The target is a PqqD family protein from Ignavibacteria, possibly just one domain of it, and the binder is a 113-residue nanobody.

Target sequence: MNRLNKLAVNSEGFIFDPTTGDSYTVNPTGLFIINSLREGKEIDQIAEELSKEFEETPEEISSDISDFITHLNTYNIY

Starting nanobody: QVQLVESGGGLVQPGRSLRLSCAASGYISSSSVMAWYRQAPGKQRELVASIIHNYLMIYADSVKGRFTISRDNGKNTVYLQMNSLKPEDTAVYYCNVDGSDYWGQGTQVTVSS

Predicted structure:
Amino acid sequence: MNRLNKLAVNSEGFIFDPTTGDSYTVNPTGLFIINSLREGKEIDQIAEELSKEFEETPEEISSDISDFITHLNTYNIY
Amino acid sequence: QVQLVESGGGLVQPGRSLRLSCAASGYISSSSVMAWYRQAPGKQRELVASIIHNYLMIYADSVKGRFTISRDNGKNTVYLQMNSLKPEDTAVYYCNVDGSDYWGQGTQVTVSS
């Protein structure tokens, strides 16, 4: 179970982490990614869904999401 | 090694807006963390805002609600939109990329009557 389920996330992209007291802002794409990860979707599935709205390939988007998750780990969000 | 060039600073009256730009030369991963820092005379450099990829933004408490960081996917450029400027925002502003130890000359922002 990923740690994203503990976050308080609203529909406007405000995120609060009750375990650290920190807050964050996400744009609509970031909100989609965060919510999809919280729902248990795989990175490849998320990338496929996003590729329908962007010119990037699913492979490029999947790499972007993976790197994003690595950075989230650095901030103790994921 | 990446080179970073800040621009867009100036002298403005309180309550006005400025938009800073940071152009990076060389390769920068689209998932790199890009950030703006500022340094006022006699003070230590402090973090103003960070953007993780194009998805997640973090702001210093002193600028929340007034400043917005953003990043342009095709241009290797990060921006800082500064609204409702205050004299306390007067500083040299620098951008930085995670993993870089290079700092440019910065861009001066002066907020004064």

The site includes a target strand running from S23 to V26, the adjoining N27, and helical residues such as D64, D67, F68, H71 and Y75. Numbering is sequential along each chain, with no antibody scheme applied. All structures and binding outcomes here come from computation, not measurement.

Each mutant carries one mutation in the nanobody and is compared with the best design so far. A mutation is carried forward only where the answer says so.

Q: The binder's Y55, in CDR2, lies against the target's T29, G30, I33 and F68, with a backbone hydrogen bond to N27. If the binder carried Y to F at position 55, would its binding get stronger?

A: No, predicted binding stays about the same, and Y55 remains. The pose shifts, putting F55 against the target's T29, F54, E56 and D64. The hydroxyl seems dispensable for binding, though it may help set the orientation.

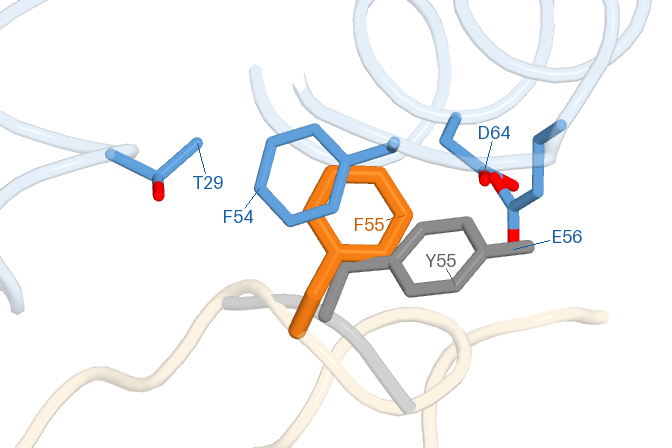
Y to F at position 55 near target T29, F54, E56 and D64, with the old binder laid onto the new pose (old side chain gray, new one orange, target residues blue). These views use one predicted model apiece and draw its polar contacts as dashes; the text goes by what most predictions agree on, which may be fewer bonds.

Q: The binder's L56, in CDR2, touches the target's Y24, V26 and F68. Does L to M at position 56 reduce binding?

A: No, it increases predicted binding, and this mutant becomes the best design so far. M56 keeps those contacts and adds the target's L72 and I77. Its longer, flexible chain probably fills the hydrophobic patch more fully.

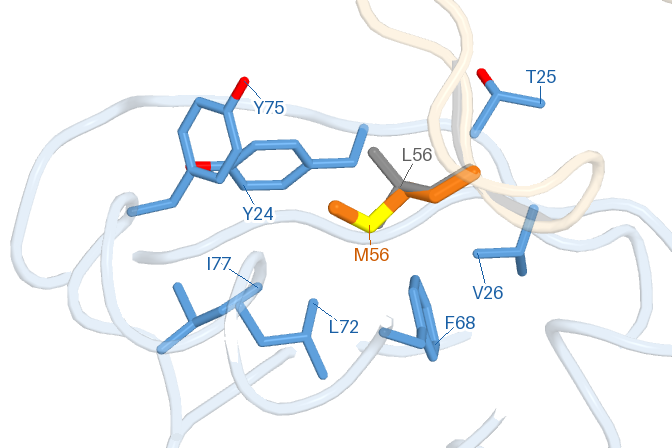
L to M at position 56, among target Y24, V26, F68, L72 and I77.

Q: The binder's Y55 rests on the target's T29, G30, I33 and F68. Does Y to Q at position 55 damage binding?

A: It does; predicted binding suffers. The mutant cannot be placed reliably on the target, so its contacts are unknown. A flexible amide may be a poor substitute for a broad ring on this largely nonpolar surface.

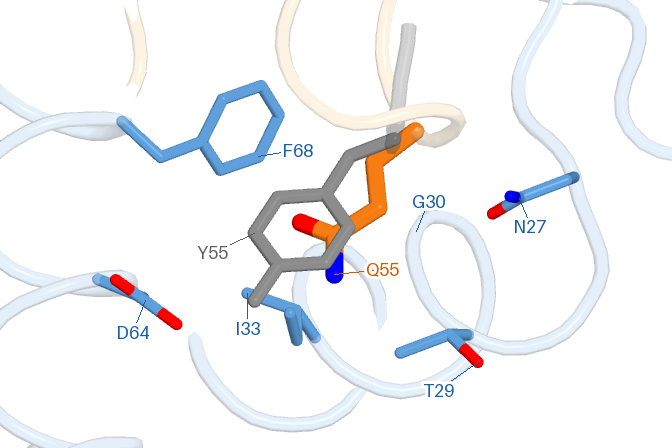
Y to Q at position 55, laid onto the earlier pose near target T29, G30, I33 and F68.

Q: The binder's S30, in CDR1, only grazes the target's D64. Would you expect S to R at position 30 to help it engage?

A: Yes, it is predicted to help, and R30 joins M56 in the best design so far. Arginine forms salt bridges with the target's E56 and D64. Its length and positive charge likely suit an acidic patch that serine could hardly reach.

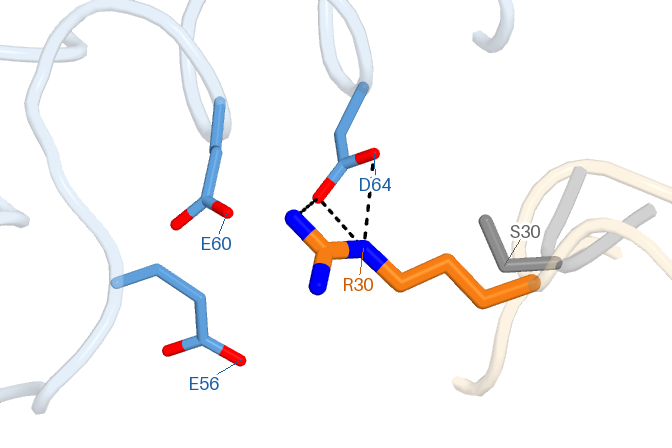
S to R at position 30, beside target E56, E60 and D64.

Q: The binder's I52, in CDR2, nestles against the target's F68, H71 and Y75. Following I to D at position 52, how does the binder compare with the best design so far?

A: It is predicted to bind far worse. D52 hydrogen-bonds to the target's H71 but loses F68 and Y75, and nearby contacts loosen. One hydrogen bond probably cannot pay for placing a charge among aromatic rings.

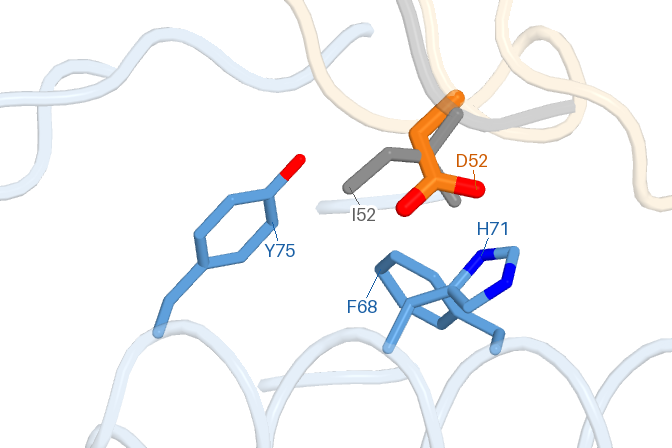
I to D at position 52, facing target F68, H71 and Y75.

Q: The binder's N54, in CDR2, hydrogen-bonds through its backbone to the target's N27. How does predicted affinity change with N to Y at position 54?

A: Predicted affinity falls. The backbone bond survives and the ring gains nothing, while the binder's S31 and H53 lose hydrogen bonds to the target's D67 and D64. The local contacts don't explain this, though asparagine may help shape the loop.

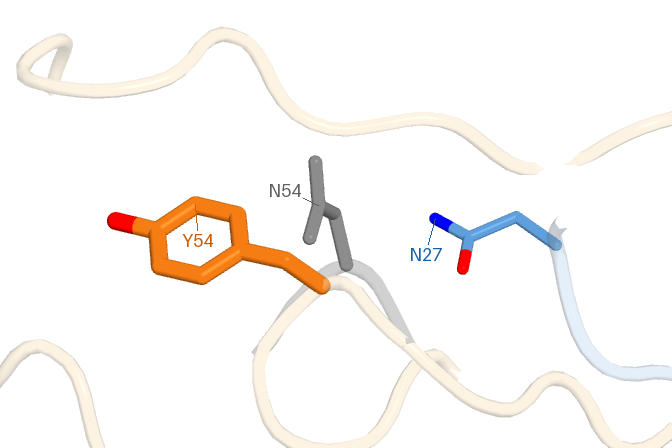
N to Y at position 54, next to target N27.

Q: The binder's M56 now touches the target's Y24, V26, F68, L72 and Y75. If the binder carried M to L at position 56, would its binding get stronger?

A: No, it is predicted to weaken instead. Leucine reaches only the target's Y24, V26 and F68. This reversal supports the idea that methionine's reach matters, even with R30 present.

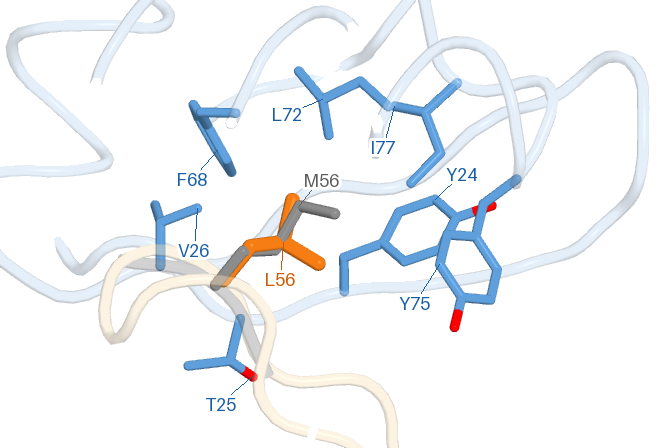
M to L at position 56, among target Y24, V26, F68, L72 and Y75.

Q: The binder's S31, in CDR1, hydrogen-bonds to the target's D67 and, through its backbone, to H71. Does S to D at position 31 reduce binding?

A: Yes, it reduces predicted binding. D31 keeps the backbone bond but sits close to the target's D67, likely trading a hydrogen bond for repulsion between like charges.

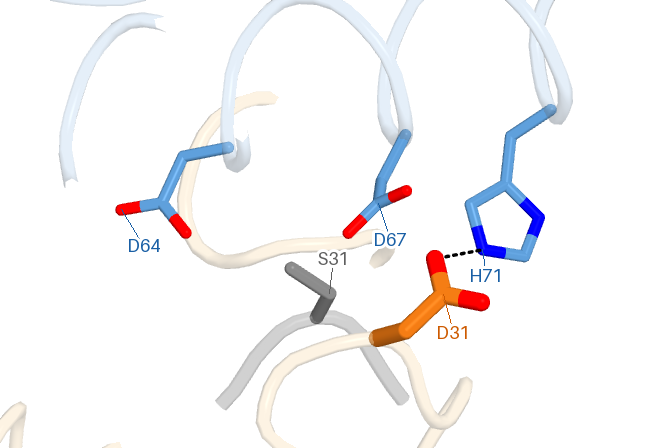
S to D at position 31, near target D64, D67 and H71.

Q: The binder's M57, in CDR2, pairs backbones with the target's T25 and touches T25 and V26. Does M to H at position 57 damage binding?

A: It does; modelled binding suffers. H57 keeps the pairing and adds hydrogen bonds to the target's T25, but loses the packing. Nonpolar contact appears to be worth more here than extra polar bonds, which compete with water.

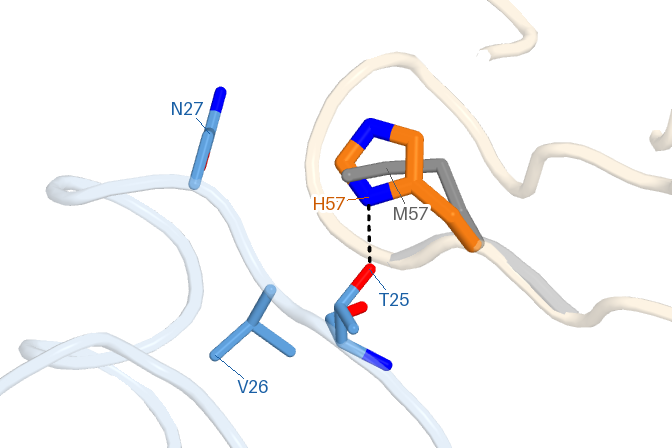
M to H at position 57, along target T25, V26 and N27.

Q: The binder's H53, in CDR2, touches and hydrogen-bonds to the target's D64. Would you expect H to Q at position 53 to help it engage?

A: Yes, the prediction is that it helps, and Q53 enters the best design so far. Glutamine hydrogen-bonds to the backbone of the target's D64 and F68 and lies against D67, F68 and H71. Its slim amide, both donor and acceptor, seems to fit the helix more closely.

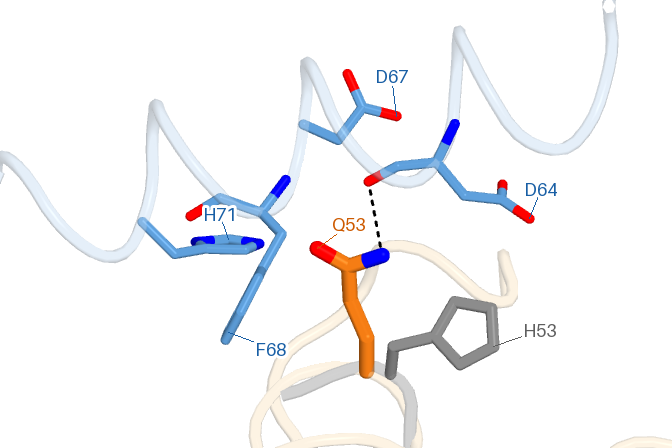
H to Q at position 53, against target D64, D67, F68 and H71.

Q: The binder's Y55 still covers the target's T29, G30, I33 and F68. Following Y to D at position 55, how does the binder compare with the best design so far?

A: It is expected to bind far worse. No dependable pose emerges, but a short, charged side chain is presumably ill suited to covering this surface.

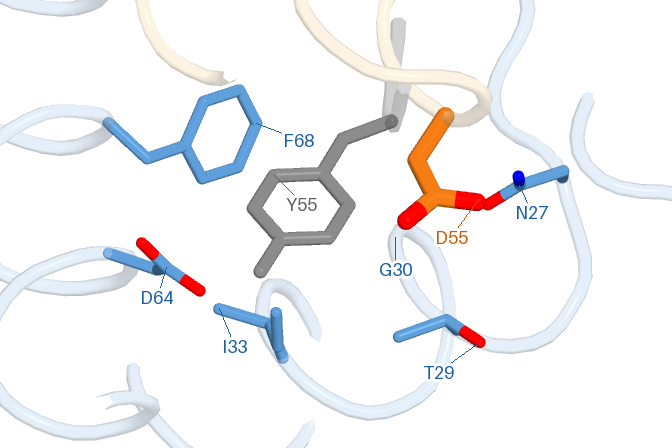
Y to D at position 55, laid onto the earlier pose near target T29, G30, I33 and F68.

Q: The binder's S31 sits against the target's D67, bonding to it and to H71. How does predicted affinity change with S to Y at position 31?

A: Predicted affinity falls sharply. Y31 hydrogen-bonds to the target's D64 instead of D67, and the binder's Q53 loses both bonds to the helix backbone. The ring probably crowds its neighbors out of position.

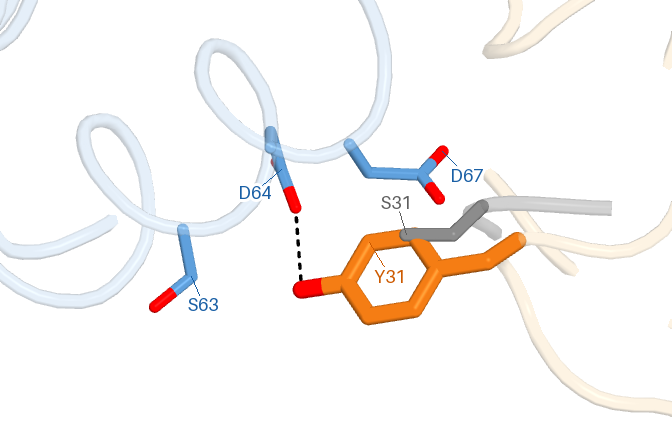
S to Y at position 31, beside target S63, D64 and D67.

Q: The binder's S31 offers its hydroxyl to the target's D67. If the binder carried S to F at position 31, would its binding get stronger?

A: No, it is predicted to weaken greatly. F31 touches the target's D67 but makes no hydrogen bonds, and the binder's Q53 again loses its hold on the helix backbone. Both rings fare poorly, which points to bulk as the problem.

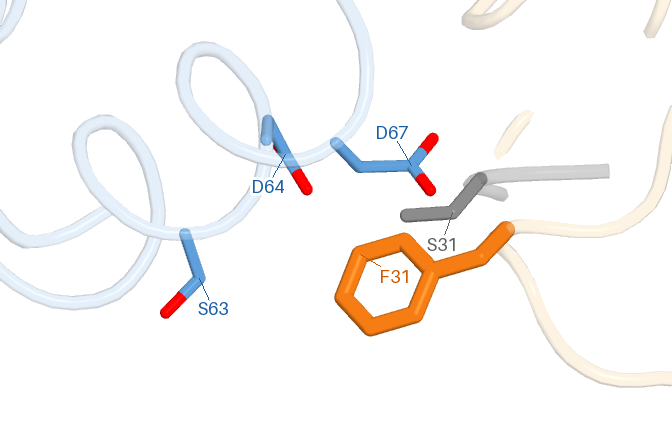
S to F at position 31, beside target S63, D64 and D67.

Q: The binder's I58, in CDR2, contacts the target's Y24 and Y75. Does I to F at position 58 reduce binding?

A: Yes, computed binding is reduced. F58 keeps only the target's Y24. A compact, branched side chain apparently meets both tyrosines better than a flat ring does.

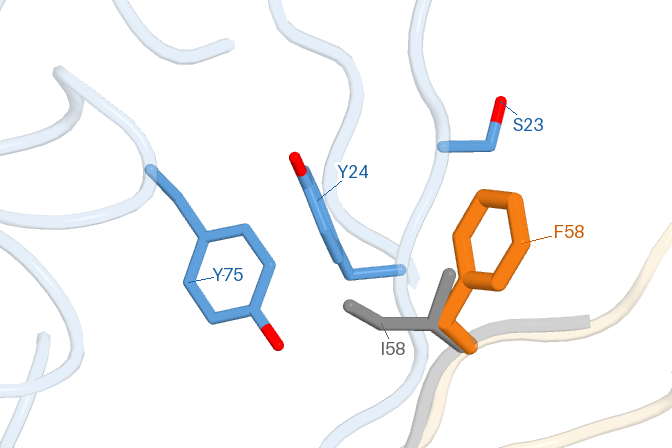
I to F at position 58, near target S23, Y24 and Y75.

Q: The binder's S31 bonds to the target's D67 and H71, close to acidic D64. Does S to R at position 31 damage binding?

A: It does; predicted binding suffers. R31 gains a salt bridge with the target's D64 but gives up both of serine's hydrogen bonds, and the binder's Q53 loses several contacts. Even a complementary charge seems unable to make up for the added size.

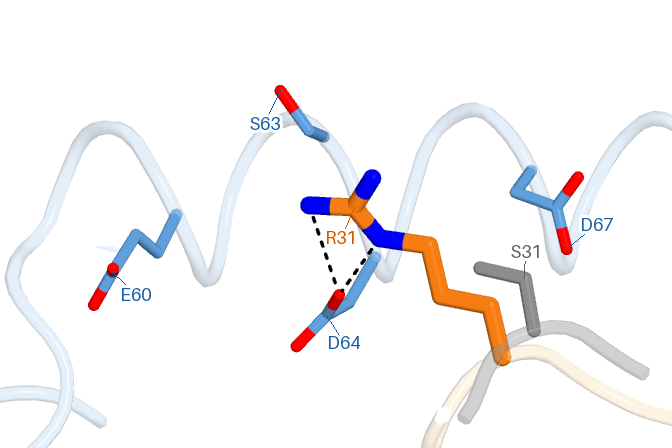
S to R at position 31, near target E60, S63, D64 and D67.

Q: The binder's Q53 bonds to the backbone of the target's D64 and F68 and touches D67, F68 and H71. Would you expect Q to V at position 53 to help it engage?

A: No, it is predicted to hinder engagement. V53 touches only the target's D64 and F68. Short and nonpolar, it cannot replace the amide's hydrogen bonds, which likely accounts for the loss.

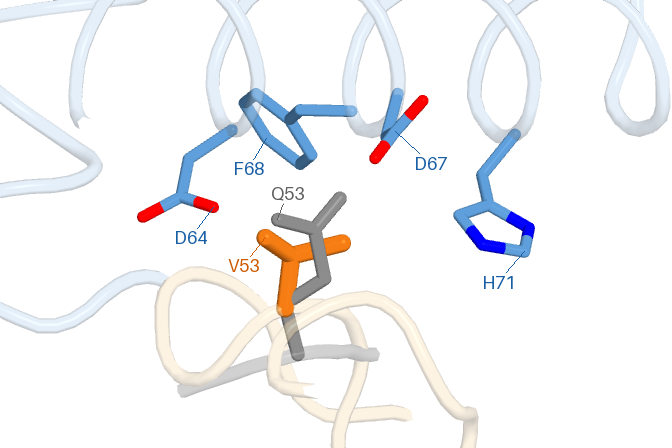
Q to V at position 53, against target D64, D67, F68 and H71.

Q: The binder's Y55 spans the target's T29, G30, I33 and F68. Following Y to H at position 55, how does the binder compare with the best design so far?

A: It binds worse in the prediction. H55 keeps the target's N27 and F68 and hydrogen-bonds to D64, but leaves T29, G30 and I33. The binder's R30 switches its salt bridge from the target's D64 to E56. A smaller, more polar ring probably covers too little surface.

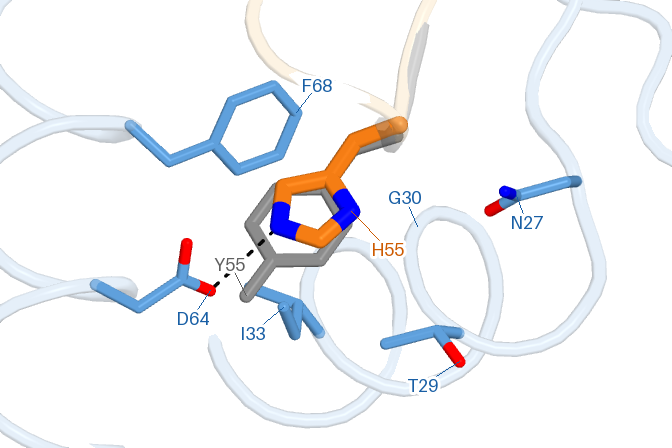
Y to H at position 55, near target N27, I33, D64 and F68.

Q: The binder's Y55 pairs backbones with the target's N27 while its ring meets T29, G30, I33 and F68. How does predicted affinity change with Y to E at position 55?

A: Predicted affinity drops steeply. E55 keeps all those contacts except the target's I33, so lost contact alone hardly explains the drop. As with aspartate, the likely cost is a negative charge on a nonpolar surface near the target's D64.

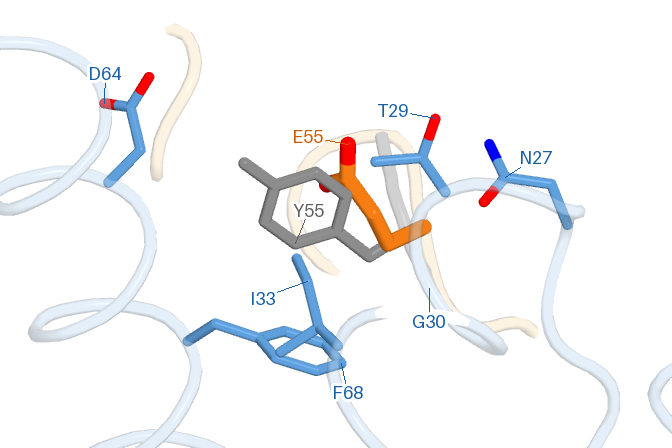
Y to E at position 55, near target N27, T29, G30, I33 and F68.

The best design overall carries S to R at position 30, H to Q at position 53 and L to M at position 56. Its modelled interface is confident, and it is predicted to bind far better than the starting nanobody.

Final nanobody: QVQLVESGGGLVQPGRSLRLSCAASGYISRSSVMAWYRQAPGKQRELVASIIQNYMMIYADSVKGRFTISRDNGKNTVYLQMNSLKPEDTAVYYCNVDGSDYWGQGTQVTVSS

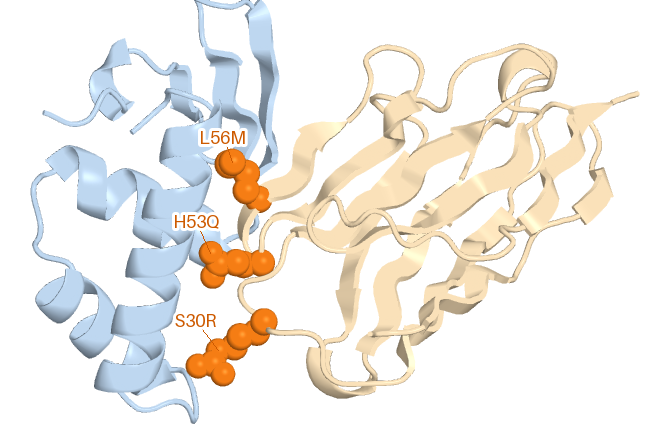
The whole final complex, with the target pale blue, the binder pale orange and the side chains that differ from the start as orange spheres.

The predictions favor a binder whose CDR2 backbone pairs with the target's T25 and N27 while hydrophobic side chains cover the surface around F68. On the binder, that means isoleucine at 52 and 58, methionine at 56 and 57, and a large aromatic ring at 55, where tyrosine keeps the pose and phenylalanine does about as well in a shifted one.

Along the target's acidic helix, the predictions favor a long, positive arginine at binder position 30, a small serine at 31 and a glutamine at 53 that reaches the helix backbone, with asparagine retained at 54. They disfavor negative charge at binder positions 31, 52 and 55, bulk at 31, larger rings at 54 and 58, and polar replacements that give up packing at 55 and 57.